The starting design is an 88-residue helical minibinder that lays its first and fourth helices against an archaeal DOD-type homing endonuclease domain-containing protein. All structures and outcomes here are unverified computational predictions.

Target: MSKAYLKGILHDGTEREYTYRISQKNEELIEKIVEMVEDLGFDAWTYEEGDRGVYVVEFSKKAVDGLQIRVLEEKREYVRGYFDAEGGVPQNTDARFYIYSAQKNKADLEEVKSFVEDLEIETGDLHRPSRESRPNYWRFYIPVSSHNRFANEVGSRHPDKEQALEHRAATPQNR

Starting binder: SRELPYETQSALLELHRFLAEAAQRGEPRAAVASLSPALRAEALRLAEDHMAYVRRQIAEAPDPDSFETRRRRRQLRILQKTQAWLRQ

Binder Leu13, on helix 1, and Ile78, on helix 4, both rest on target Trp45, a strand residue. Helix 4 also reaches the target helix bearing Glu31 and Val34. Each mutant is compared with its parent, the best design so far.

## Tyr6→Ala and Glu21→Asn

Predicted binding under Tyr6→Ala and Glu21→Asn is preserved. On helix 1, alanine gives up the ring's packing against target Tyr47 and Glu49, while asparagine trades a salt bridge to target Lys62 for contact with target Tyr18. Neither original interaction looks essential, but a tie leaves the parent in place.

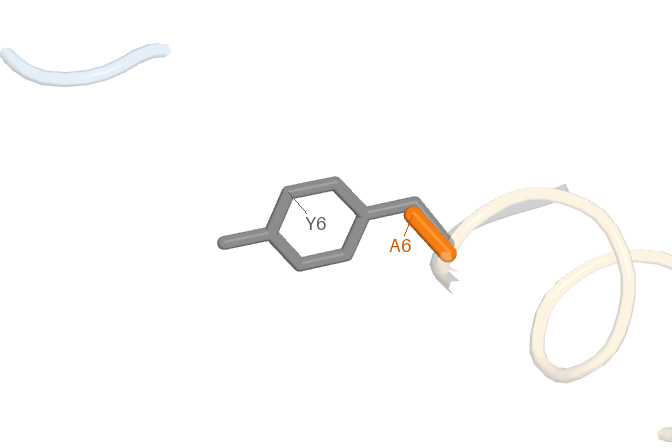
Tyr6→Ala, with the old binder overlaid on the new pose, the old side chain gray and the new orange; target residues, otherwise blue, are too distant to draw. The close-ups each come from a single predicted structure, whose polar contacts are dashed; a bond that most other predictions lack is treated as absent in the text.

## Arg74→Tyr

The Arg74→Tyr mutant is predicted to engage the target less strongly than the parent, and is dropped. This helix 4 arginine pairs with target Glu31 and leans on target Val34. Losing that charge pairing is a plausible cause, though the tyrosine cannot be placed reliably.

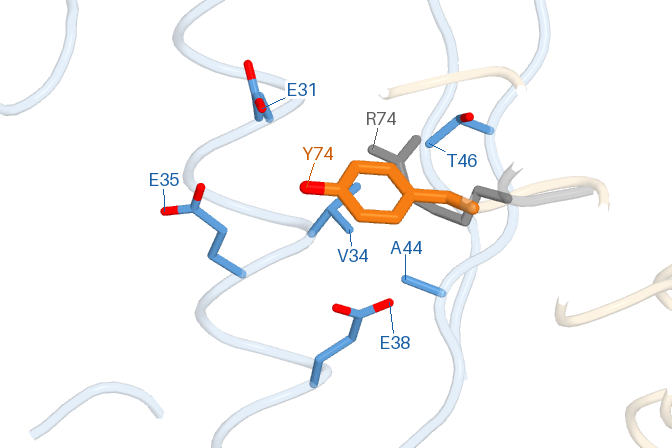
Arg74→Tyr with target Glu31, Val34 and Glu38.

## Arg77→Lys

Arg77→Lys seems binding-neutral in the model, so the parent stays. The arginine only grazes target Glu38 from helix 4, and lysine finds no lasting partner, so there is probably little to lose.

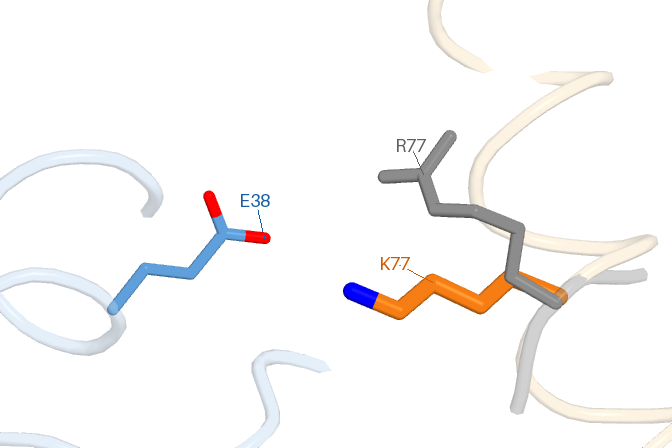
Arg77→Lys with target Glu38.

## Ile78→Phe

Computed binding after Ile78→Phe remains comparable. The ring keeps isoleucine's contact with target Trp45 and spreads onto target Asp43 and Ala44. There seems to be room for more bulk but no reward for it, and isoleucine stays.

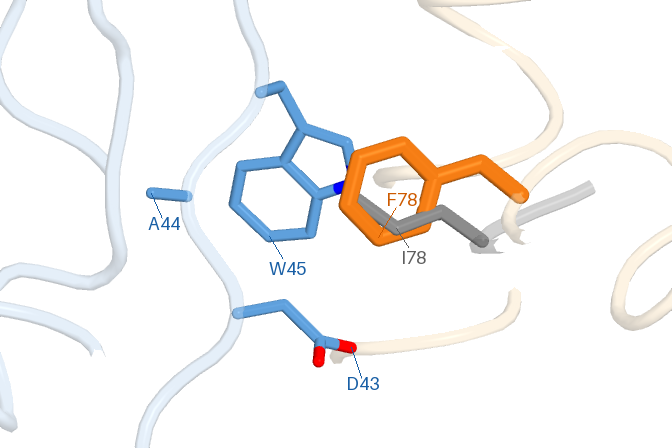
Ile78→Phe with target Asp43, Ala44 and Trp45.

## Tyr6→Met and Arg17→Val

In this model, Tyr6→Met with Arg17→Val leaves the binder far better at binding, and the mutant becomes the parent. Methionine covers target Tyr47 and Glu49 as tyrosine does. Where arginine has no settled partner, valine nestles against target Tyr18, Thr19 and Ser60. Binder Glu7 also gains a salt bridge to target Arg21, and binder Gln9 meets target Trp45. Compact valine may let helix 1 seat better, but the two mutations' contributions cannot be separated.

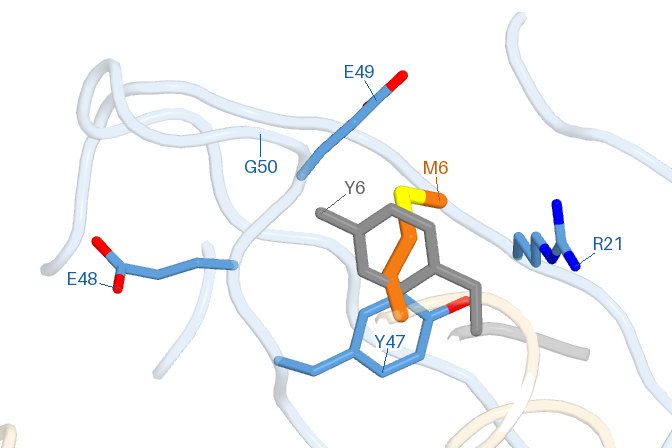
Tyr6→Met with target Arg21, Tyr47 and Glu49.

## Glu14→Asp

With Glu14→Asp in place, predicted binding stays level, and the parent stands. Both acids pair with target Arg16 from helix 1. The shorter aspartate loses hydrogen bonds to the target backbone from Glu17 to Thr19 and sits near the like-charged target Glu58. The contacts don't explain why this is tolerated.

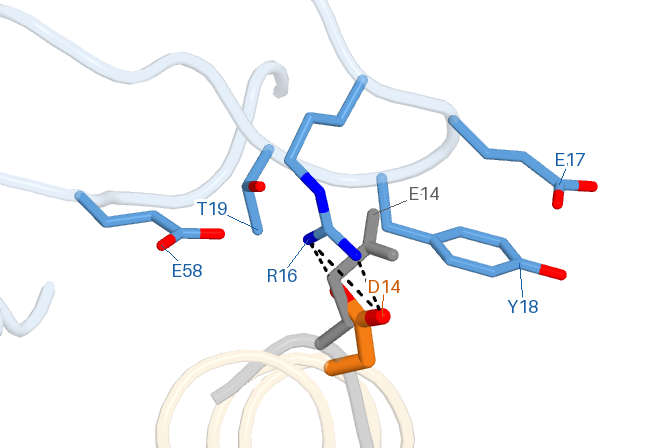
Glu14→Asp with target Arg16, Tyr18, Thr19 and Glu58.

## Met6→Phe and His16→Tyr

Modelled binding is preserved under Met6→Phe and His16→Tyr, and neither is kept. Phenylalanine takes methionine's place against target Tyr47 and Glu49, while tyrosine, like histidine, hydrogen-bonds to target Asp43 and adds some packing there. Each seems to do its predecessor's job, although the bridge from binder Glu7 to target Arg21 lapses.

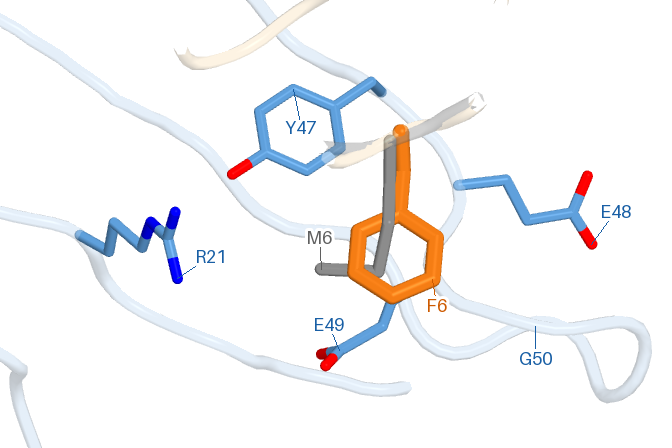
Met6→Phe with target Arg21, Tyr47 and Glu49.

## Phe67→Tyr

The Phe67→Tyr mutant is expected to hold the target less strongly than the parent does, and is set aside. Phenylalanine, on helix 4, lies against target Glu27, Ile30 and Tyr55, whereas tyrosine touches target Glu27 and Glu31. Binder Arg71 also leaves target Tyr55. The added hydroxyl may fit this partly nonpolar patch poorly and displace the ring.

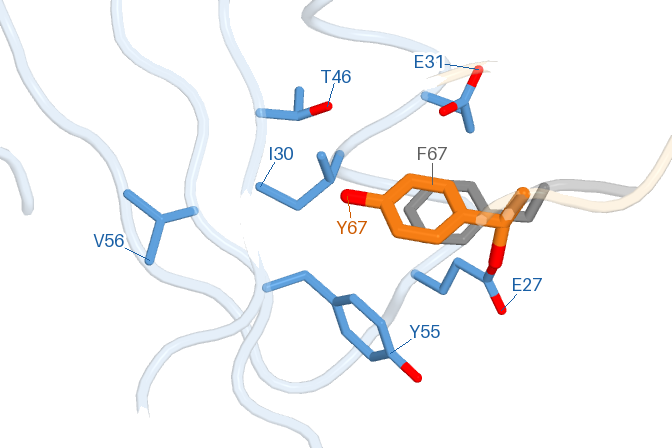
Phe67→Tyr with target Glu27, Ile30, Glu31 and Tyr55.

## Glu3→Gln

Glu3→Gln looks neutral for predicted binding and is not carried forward. The glutamate, in a binder loop, sits near target Glu48, which the uncharged glutamine only brushes. Any repulsion relieved may be weak, or offset as binder Glu68 approaches target Glu27 and Glu48.

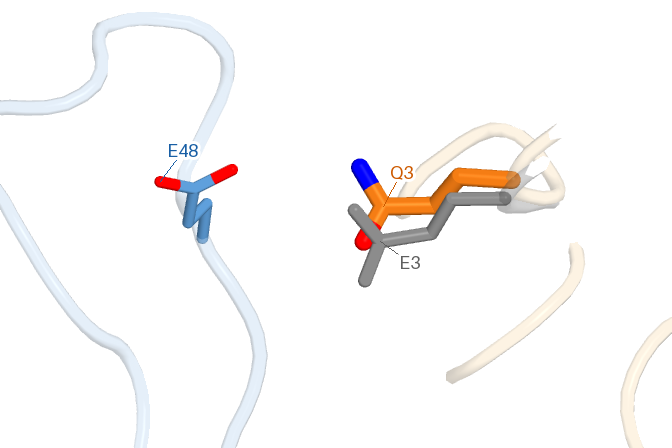
Glu3→Gln with target Glu48.

## Gln9→Ile and Ser10→Asp

After Gln9→Ile and Ser10→Asp, computed binding deteriorates, so the parent is retained. On helix 1, isoleucine still touches target Trp45 but cannot make glutamine's hydrogen bond to it. Serine hydrogen-bonds to target Arg16, Arg21 and Glu58; aspartate pairs with that Arg16 but brings negative charge beside Glu58. A hydroxyl probably suits this mixed-charge cluster better, though either mutation could be responsible.

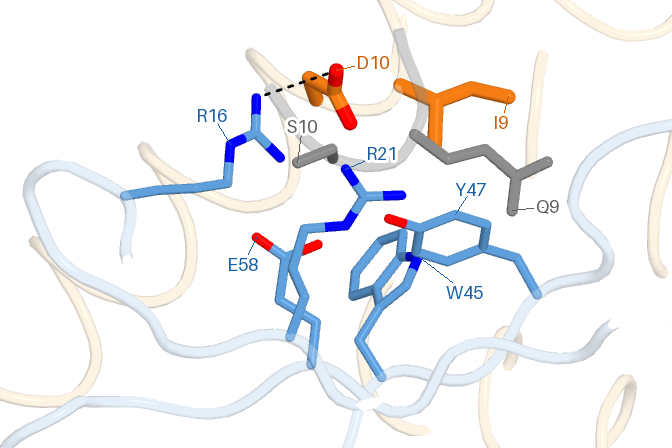
Gln9→Ile and Ser10→Asp with target Arg16, Arg21, Trp45 and Glu58.

## Leu13→Phe

Leu13→Phe appears in the model to make a better binder, and this becomes the parent. Leucine touches target Thr19, Trp45 and Glu58; phenylalanine keeps these and extends to target Asp43, Ala44 and Phe59. The broad, flat ring likely covers these strands and the adjoining loop more completely.

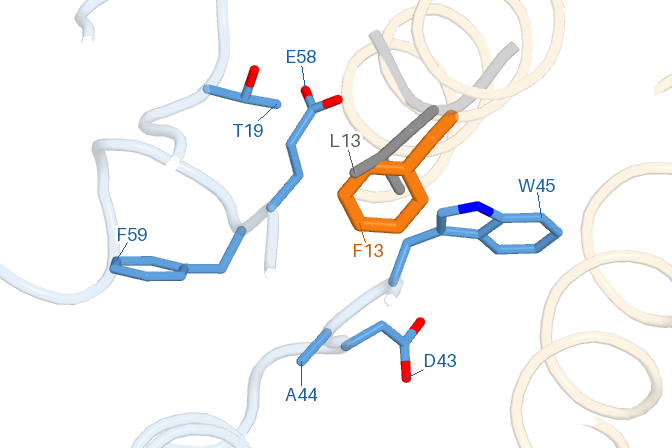
Leu13→Phe with target Thr19, Asp43, Ala44, Trp45, Glu58 and Phe59.

## Arg70→Glu and Gln75→Asn

With Arg70→Glu and Gln75→Asn on helix 4, predicted binding holds level, and neither is adopted. The charge reversal removes a salt bridge to target Glu31, but binder Arg71 picks one up with target Glu27, perhaps compensating. Asparagine preserves glutamine's packing against target Trp45 and its hydrogen bond to the target Thr46 backbone.

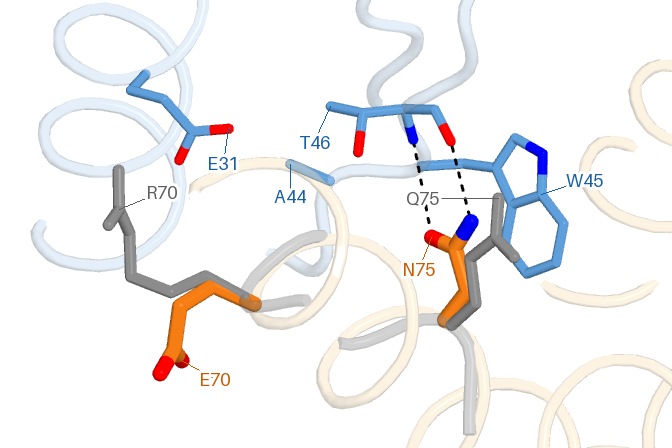
Arg70→Glu and Gln75→Asn with target Glu31, Trp45 and Thr46.

## Glu21→Asp

Under Glu21→Asp, expected binding is preserved and the parent is unchanged. Either acid hydrogen-bonds to target Ser60 and lies against target Lys62, so length seems to matter little here.

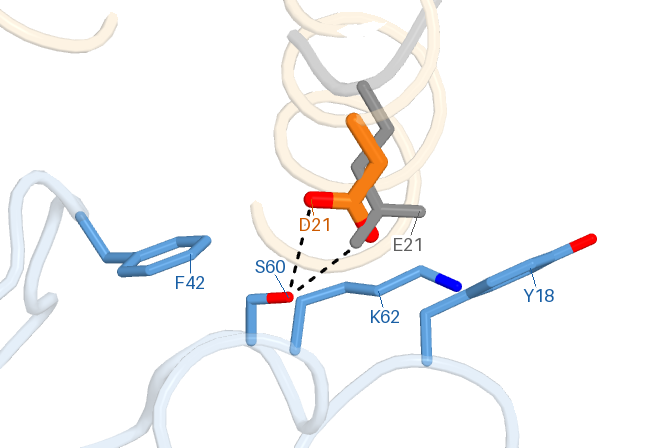
Glu21→Asp with target Ser60 and Lys62.

## Phe67→Gln

The Phe67→Gln mutant is predicted to engage the target about as strongly as the parent, which stays. Glutamine retains contact with target Glu27 but loses target Ile30, Glu31 and Tyr55. The ring thus seems dispensable, suggesting that tyrosine's penalty in the earlier parent reflects an awkward fit more than lost packing.

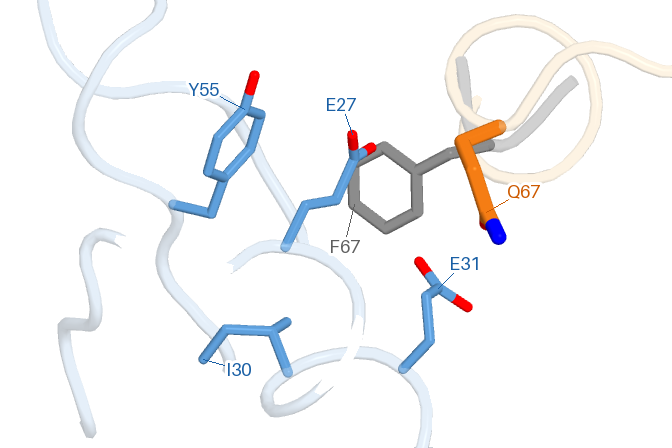
Phe67→Gln with target Glu27, Ile30, Glu31 and Tyr55.

## Met6→Val and Phe13→Arg

Met6→Val with Phe13→Arg seems to hurt modelled binding severely, and both are discarded. Valine falls out of contact with target Tyr47 and Glu49. Arginine still touches target Trp45 and pairs with target Glu58, but surrenders much of the ring's footprint and approaches the positive target Arg16. Binder Gln9 also loses its hold on target Trp45. Since alanine is tolerated at binder position 6 in an earlier pair, arginine is the likelier culprit, though it is not tested alone.

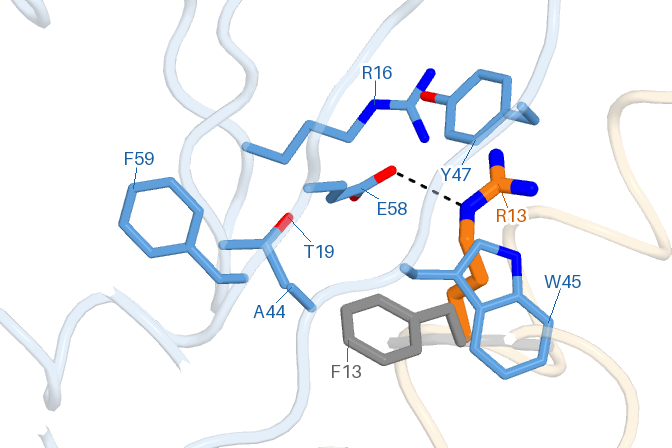
Phe13→Arg with target Arg16, Trp45, Tyr47 and Glu58.

## Glu7→Asn and Ile78→Gln

Predicted binding deteriorates after Glu7→Asn and Ile78→Gln, and the parent remains. Neutral asparagine forfeits the salt bridge and scarcely reaches target Arg21. Glutamine stays against target Asp43 and Trp45 and even hydrogen-bonds to the target Ala44 backbone. Other mutants lose the Arg21 bridge without evident cost, so burying a polar amide beside the tryptophan may be the problem, but the pair leaves this unresolved.

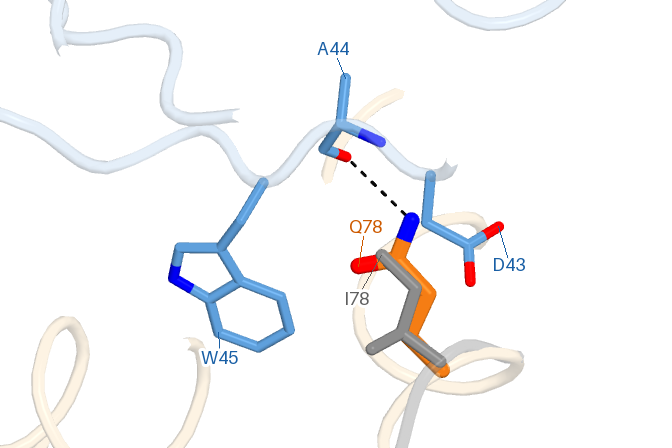
Ile78→Gln with target Asp43, Ala44 and Trp45.

## What the target wants

The best design carries Tyr6→Met, Leu13→Phe and Arg17→Val. It is predicted to bind far better than the start, with a confidently modelled interface.

Final binder: SRELPMETQSALFELHVFLAEAAQRGEPRAAVASLSPALRAEALRLAEDHMAYVRRQIAEAPDPDSFETRRRRRQLRILQKTQAWLRQ

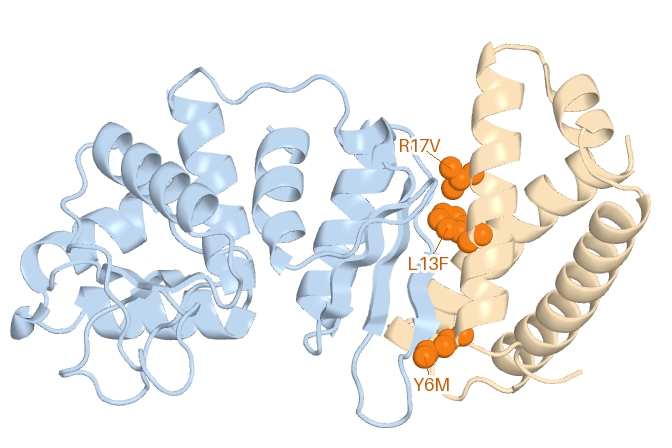
The final complex, with the target pale blue, the binder pale orange and the side chains changed from the start as orange spheres.

The predictions favor nonpolar cover on the target's strands around Trp45. On the binder, that means phenylalanine at 13, the only gain isolated to one mutation, and probably a hydrophobe at 78. Valine at 17 and methionine at 6 are favored as a pair, though position 6 accepts varied side chains.

Around this core, the favored binder keeps Gln9 hydrogen-bonded to target Trp45, a small neutral Ser10 among target Arg16, Arg21 and Glu58, and a positive Arg74 facing target Glu31 and Glu38. Binder positions 3, 14, 16, 21, 70, 75 and 77 tolerate the substitutions tried.

The predictions disfavor tyrosine at binder positions 67 and 74. Less certainly, because the evidence comes from paired mutations, they argue against arginine at 13, isoleucine at 9 with aspartate at 10, and glutamine at 78 with asparagine at 7.